Mutating a helical minibinder against a bacterial SAM-dependent methyltransferase

This site on a bacterial SAM-dependent methyltransferase poses a problem of mixed chemistry. Small hydrophobic side chains on its strands lie among charged residues and loops with exposed backbone, next to a leucine-rich helix. A binder has to cover the greasy parts while finding partners for the polar groups it buries.

Target sequence: MMATQFSLGGLLRRAGLSSEPEGSRHAPADARIARALAEFRNHGHRAVRMLDLDCADGSRLLGAAETARALGFVAIEGRGVSLWTAGIRHARRQAEIDAHPSTSLAFEIAEPIAALASEHDGAADLIFLSEPMPYPCSPLGAALARLGGRVLANG

Starting binder, a 79-residue design with two helices: MSEEERKGLEERLEELIELLKNLKKDQKILQRHYKKNKKNSGSESERGKRILKELKEIQKEIKEVEKAIKEVEEKLKKA

Every structure and binding outcome here was predicted by computation, not measured. A script chose the mutations, all on the binder, and each trial was built on and compared with the running best, initially the starting design.

Trial 1. E15Q+N22S+R47K+V65A changed Asn22, which lay against target His45, and Arg47, which touched target Pro101 and Ser102 and hydrogen-bonded to the Val74 and Pro101 backbone. Glu15 and Val65 had no steady partners. What the set did, basically, was reduce predicted binding. Ser22 hydrogen-bonded to target Arg14, but Lys47 only grazed Pro101 and Ser102. Looser contact with that loop may have contributed.

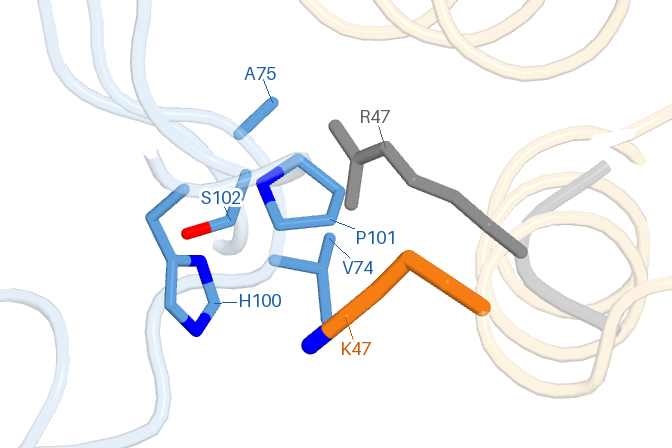
R47K near target Val74, Pro101 and Ser102, with the old side chain gray, the new one orange and target residues blue. Throughout, dashed lines are the polar contacts of just the one model drawn; the text follows the consensus of the predictions, so the two can differ.

Trial 2. K25M+D26S+E57D+I58F replaced Lys25, which paired with target Asp125 and nearby backbone, and Asp26, which hydrogen-bonded to target His45 and the Arg46 backbone. Glu57 and Ile58 both met target Arg46. The variant was annotated as sharply lowering predicted affinity. It could not be placed reliably on the target, perhaps because so much polar anchoring went at once.

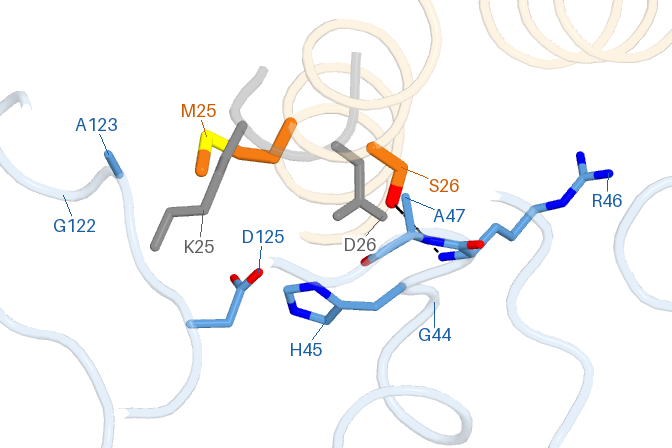
K25M+D26S near target His45, Arg46 and Asp125.

Trial 3. L19R+I58W altered Leu19, which rested on target Leu11, and Ile58, on target Arg46. As a result, modelled affinity decreased steeply. Trp58 still lay against Arg46, but Arg19 found no lasting partner. A charge probably suits the target's leucine patch poorly, though the bulky tryptophan could share the blame.

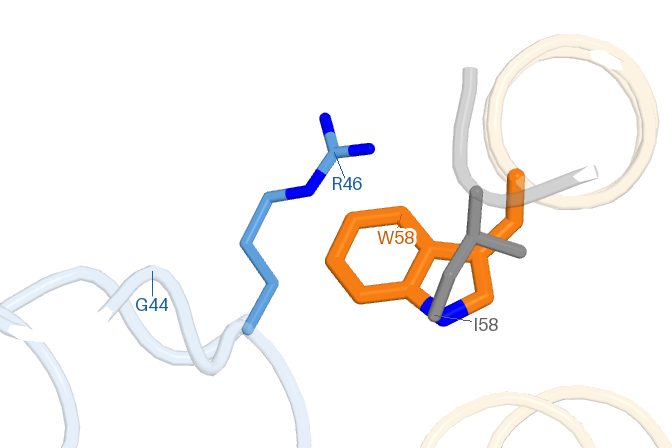
I58W beside target Gly44 and Arg46.

Trial 4. L19I+K25W+D26S+E61Y changed the polar pair Lys25 and Asp26, plus Leu19 and Glu61, which both touched target Leu11. Glu61 also formed a salt bridge with target Arg46. What this did was cut expected binding severely. The binder shifted, and Ile19 left Leu11. Trp25 hydrogen-bonded to target Asp125, and Ser26 and Tyr61 met Arg46, but these neutral contacts presumably could not replace the salt bridges.

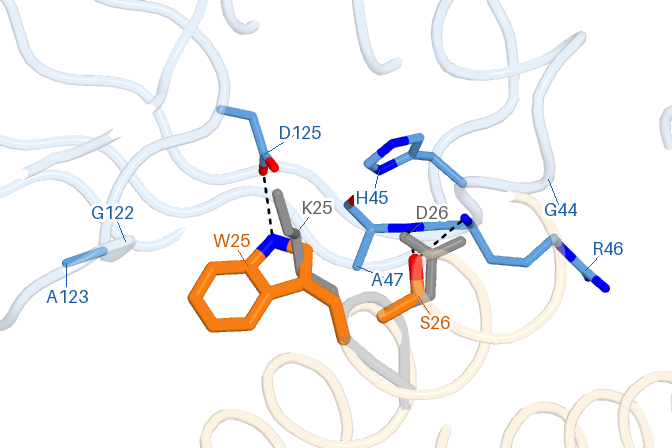
K25W+D26S near target Arg46, Ala47, Ala123 and Asp125.

Trial 5. H33L+K60H swapped His33, which sat against target Ala75 and Glu77, and Lys60, which had no regular contact. The prediction marked this variant as affinity-lowering. Leu33 touched target Ala75 and Ser102, while binder Arg47 lost its backbone hydrogen bonds. Leucine's side chain cannot hydrogen-bond, a likely drawback at this polar edge.

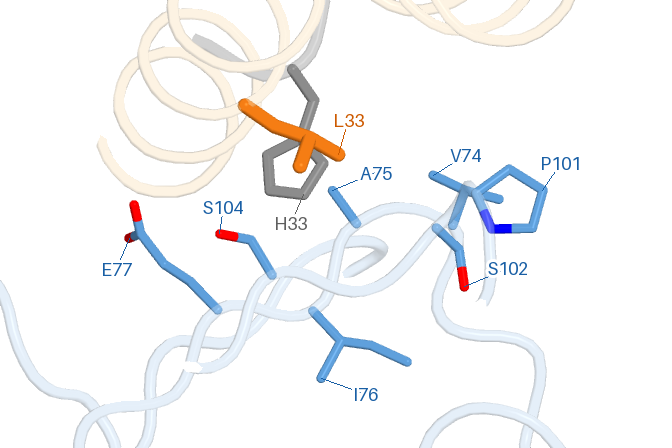
H33L near target Ala75, Glu77 and Ser102.

Trial 6. L19F+E57I replaced Leu19, on target Leu11, and Glu57, salt-bridged to target Arg46. With these mutations, computed affinity fell a long way. Phe19 reached target Leu8 as well as Leu11, and Ile57 only brushed Arg46. The contacts do not readily explain so large a drop, although the rigid ring may have fitted awkwardly.

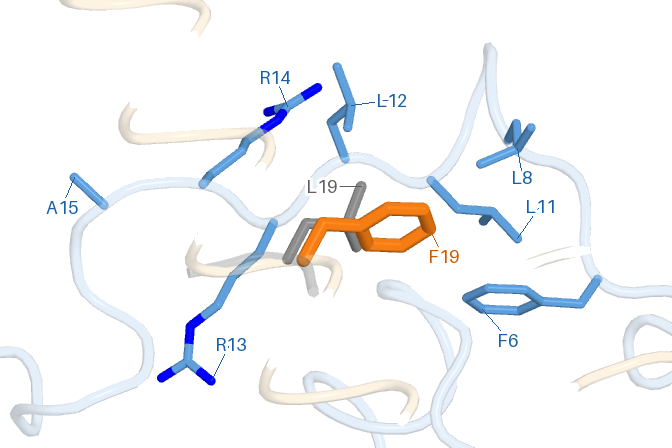
L19F among target Leu8, Leu11 and Leu12.

Trial 7. I29A+L30I+H33V+E61Q involved Ile29, which spanned target Ala47, Val48, Arg49, Ala75 and Glu77, and Leu30, on target Arg46 and Val74, along with His33 on the strands and the Glu61 salt bridge. What they did together was weaken predicted binding. In a shifted pose, Ile30 and Val33 kept strand contacts and Gln61 hydrogen-bonded to Arg46, but Ala29 hardly reached the surface. Alanine probably left the middle of the interface underfilled.

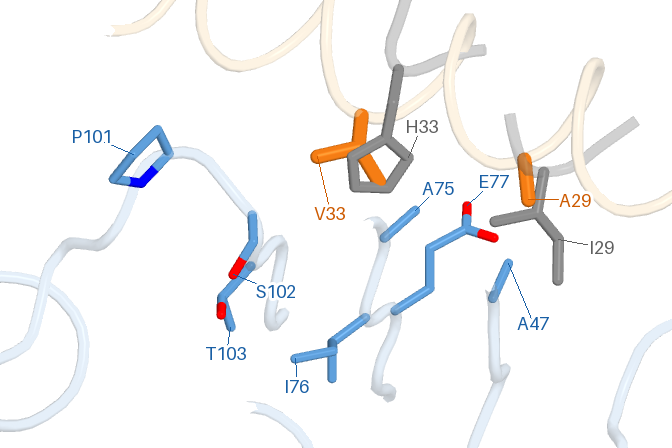
I29A+H33V near target Ala47, Ala75, Glu77 and Ser102.

Trial 8. E15D+R32E+R47H+E61D changed Arg32, salt-bridged to target Glu77 but close to target Arg49, plus the unengaged Glu15, the loop-binding Arg47 and Glu61 at target Arg46. The variant was classed as strongly affinity-lowering in the model. His47 stayed on the loop and Asp61 kept its salt bridge, but Glu32 gained no partner, not even Arg49. Reversing the charge near Glu77 plausibly hurt.

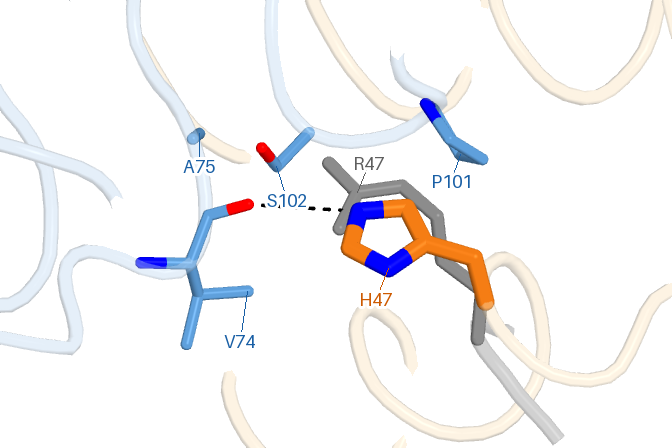
R47H against target Val74, Pro101 and Ser102.

Trial 9. E15D+L16M+I29V+R47H altered Leu16, on target Leu12, and Ile29, on the strands, together with the free Glu15 and Arg47 at target Pro101. As a result, predicted affinity decreased. His47 again held the loop, but Met16 lost Leu12, and Val29 no longer reached target Val48 or Arg49. Reduced hydrophobic coverage is a reasonable guess at the cause.

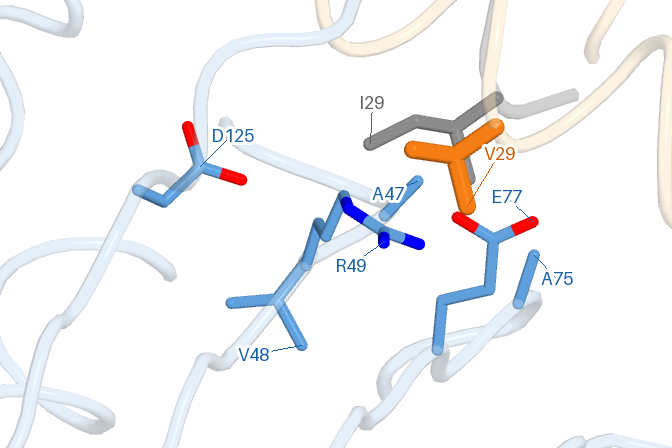
I29V near target Ala47, Val48, Arg49 and Glu77.

Trial 10. E15R+E54Q+I58M+E61N changed the free Glu15 and the helix 2 residues around target Arg46: Glu54 and Glu61 paired with its charge, and Ile58 leaned on it. What this did, basically, was slash predicted binding. No dependable binding geometry emerged. Neutralizing both acids may have left that arginine poorly compensated.

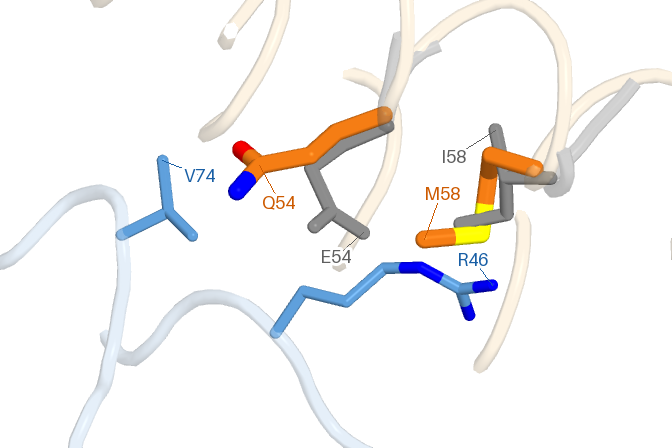
E54Q+I58M near target Arg46 and Val74, with the variant laid onto the earlier design's pose.

Trial 11. E18R+I29M+H33R+E54N replaced the strand-facing Ile29 and His33, Glu54 at target Arg46 and Val74, and Glu18, which had no stable contact. The variant was annotated as greatly lowering expected affinity. Its placement was too uncertain to give contacts, so the loss could not be traced to any one mutation.

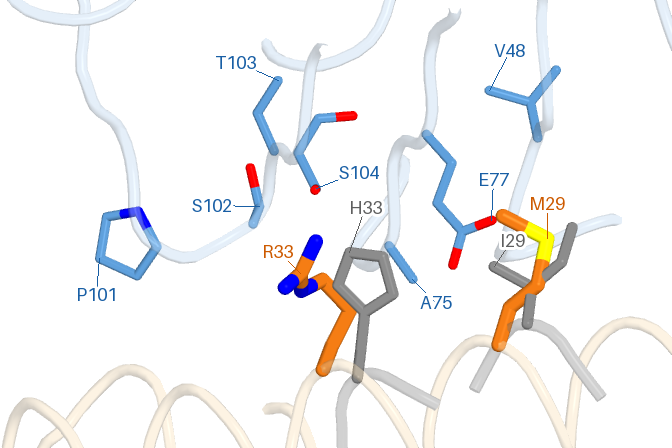
I29M+H33R with target Val48, Ala75, Glu77 and Pro101.

Trial 12. L19V+H33R+R47M+E57A changed residues that touched target Leu11, Ala75, Pro101 and Arg46, respectively. After these mutations, modelled affinity roughly held, and the starting design remained the running best. Arg33 hydrogen-bonded to the backbone of target Pro101 and Thr103, and Met47 lay on Pro101 and Ser102. Val19 lost steady contact and Ala57 gave up the salt bridge, so gains and losses may have cancelled.

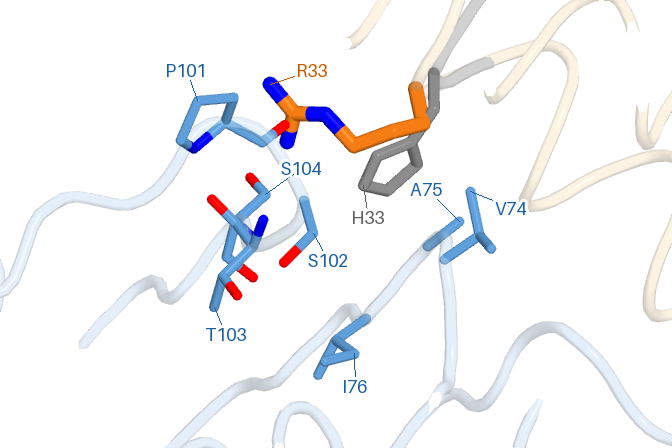
H33R beside target Ala75, Pro101 and Thr103.

Trial 13. K36R+E57D made conservative swaps at Lys36, hydrogen-bonded to target Ser104, and Glu57, paired with target Arg46. What the pair did was reduce computed binding. Arg36 kept the Ser104 bond, while the shorter Asp57 scarcely reached Arg46. Binder His33 actually gained hydrogen bonds, so the contacts give no clear explanation.

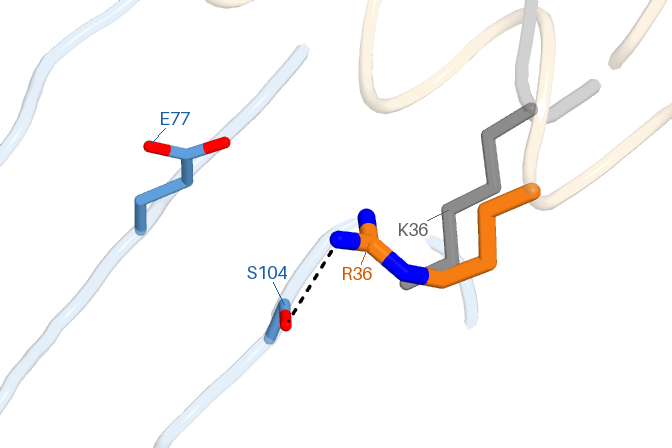
K36R near target Glu77 and Ser104.

Trial 14. N22S+I29M+L30M+H33R ran along helix 1, from Asn22 at target His45, through Ile29 on the strands and Leu30 at target Arg46 and Val74, to His33 at target Ala75 and Glu77. The variant was predicted to be affinity-enhancing and became the running best. Ser22 hydrogen-bonded to target Arg14, and binder Asp26 left His45 to form a salt bridge with that same arginine. Met29 and Met30 kept most of the earlier packing, while Arg33 bonded to the target's Pro101 backbone. Flexible methionines may have let the polar contacts on either side settle. Context evidently mattered, since N22S, I29M and H33R had all appeared in losing variants.

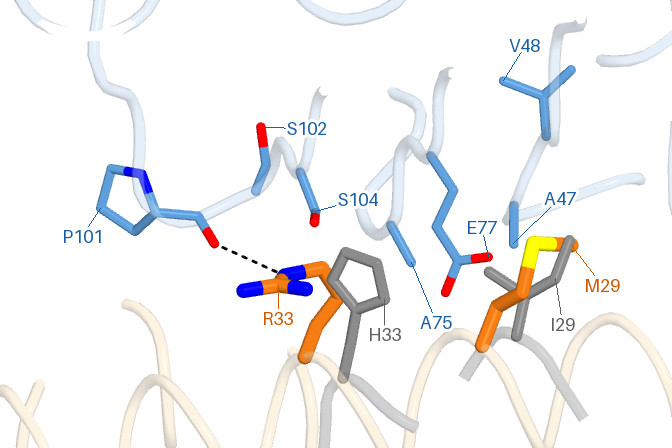
I29M+H33R near target Ala47, Val48, Glu77 and Pro101.

Trial 15. L19V+R47M changed Leu19, now against target Leu11 and Arg14, and Arg47, which in this background only leaned on target Pro101. As a result, predicted affinity increased, and both mutations were carried forward. Val19 nestled against target Leu11 and Leu12, and Met47 covered Pro101 and Ser102. Binder Arg33 added hydrogen bonds to target Ser104 and the Thr103 backbone, although binder Glu57 lost its salt bridge. Removing a neighbouring positive charge may have helped Arg33 settle onto the loop.

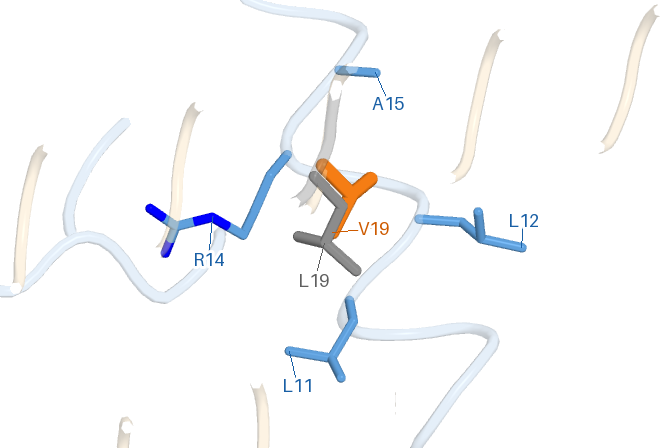
L19V beside target Leu11, Leu12 and Arg14.

Trial 16. Q27E+I58T replaced Gln27, which had no consistent partner, and Ile58, on target Arg46. What this did, basically, was leave predicted binding about as it was, so neither was kept. Thr58 hydrogen-bonded to Arg46, while binder Arg33 lost its newly gained loop contacts. A small polar residue seems tolerable at position 58.

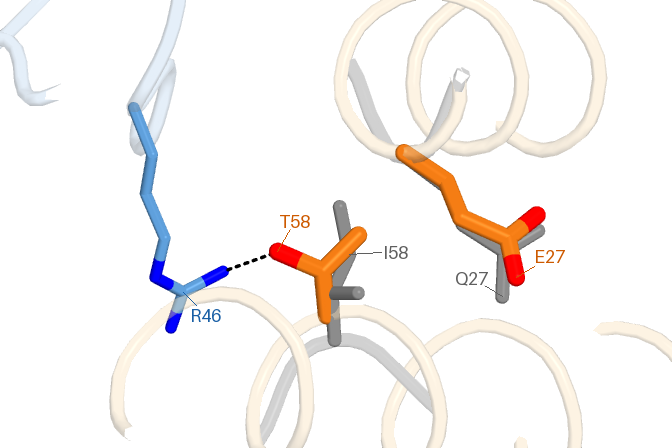
Q27E+I58T with target Arg46.

Trial 17. I51V+E54A+E57D+E71D altered Ile51, on target Val74, and Glu54, which touched Val74 and paired with target Arg46. Glu57 only skimmed Arg46, and Glu71 was unengaged. The variant was annotated as roughly affinity-preserving in the model and was not adopted. Val51 kept its contact, whereas Ala54 made almost none. The Glu54 salt bridge thus looked dispensable here, perhaps because binder Glu61 still paired with Arg46.

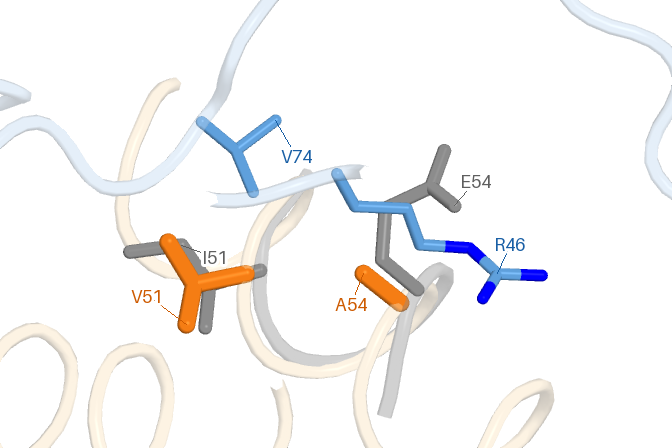
I51V+E54A near target Arg46 and Val74.

Trial 18. E64D+K67M changed Glu64, in glancing contact with target Ser7, and Lys67, which had no steady partner. With these mutations, expected affinity stayed about level, and the running best was unchanged. Asp64 met target Phe6 and binder Glu57 regained its salt bridge, while Met67 stayed free. These peripheral contacts probably added little.

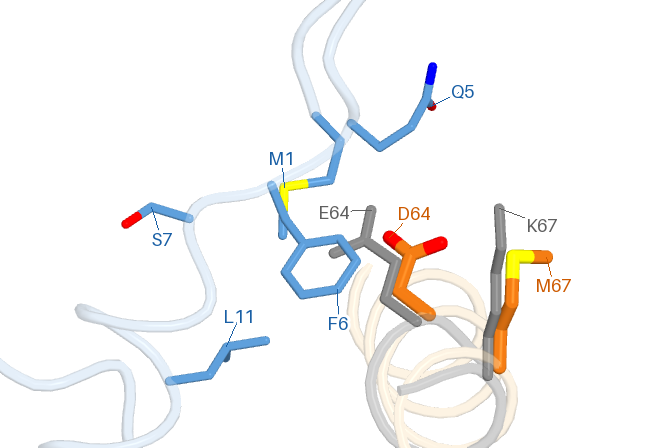
E64D+K67M near target Phe6, Ser7 and Leu11.

The overall best came from trial 15 and carried L19V+N22S+I29M+L30M+H33R+R47M. It was predicted to bind far better than the start, with a confidently modelled interface.

Final sequence: MSEEERKGLEERLEELIEVLKSLKKDQKMMQRRYKKNKKNSGSESEMGKRILKELKEIQKEIKEVEKAIKEVEEKLKKA

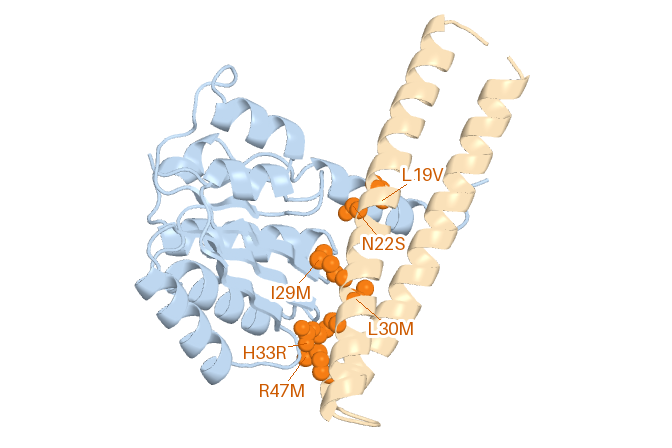
The whole final complex, with the target pale blue, the binder pale orange and side chains that differ from the start as orange spheres.

The predictions favor a binder whose first helix carries most of the interface. They favor long, flexible hydrophobic side chains at positions 29 and 30 over the target's strands and Val74, and modest aliphatic ones at 16 and 19 against target Leu11 and Leu12. Around these belong matched polar groups: Ser22 and Asp26 for target Arg14, Lys25 for target Asp125, and Arg32 for target Glu77. At the target's Pro101 loop, the preferred arrangement has Arg33 supplying hydrogen bonds and Met47, on the second helix, supplying nonpolar cover. Of the binder's acids facing target Arg46, Glu61 looks most worth keeping, while the salt bridges from 54 and 57 appear more expendable.

The predictions argue against shortening position 29, replacing Lys25 and Asp26, reversing the charge at 32, putting arginine or phenylalanine at 19, or adding bulk at 58. Every trial combined mutations, so these preferences describe combinations and remain inferences for any single residue.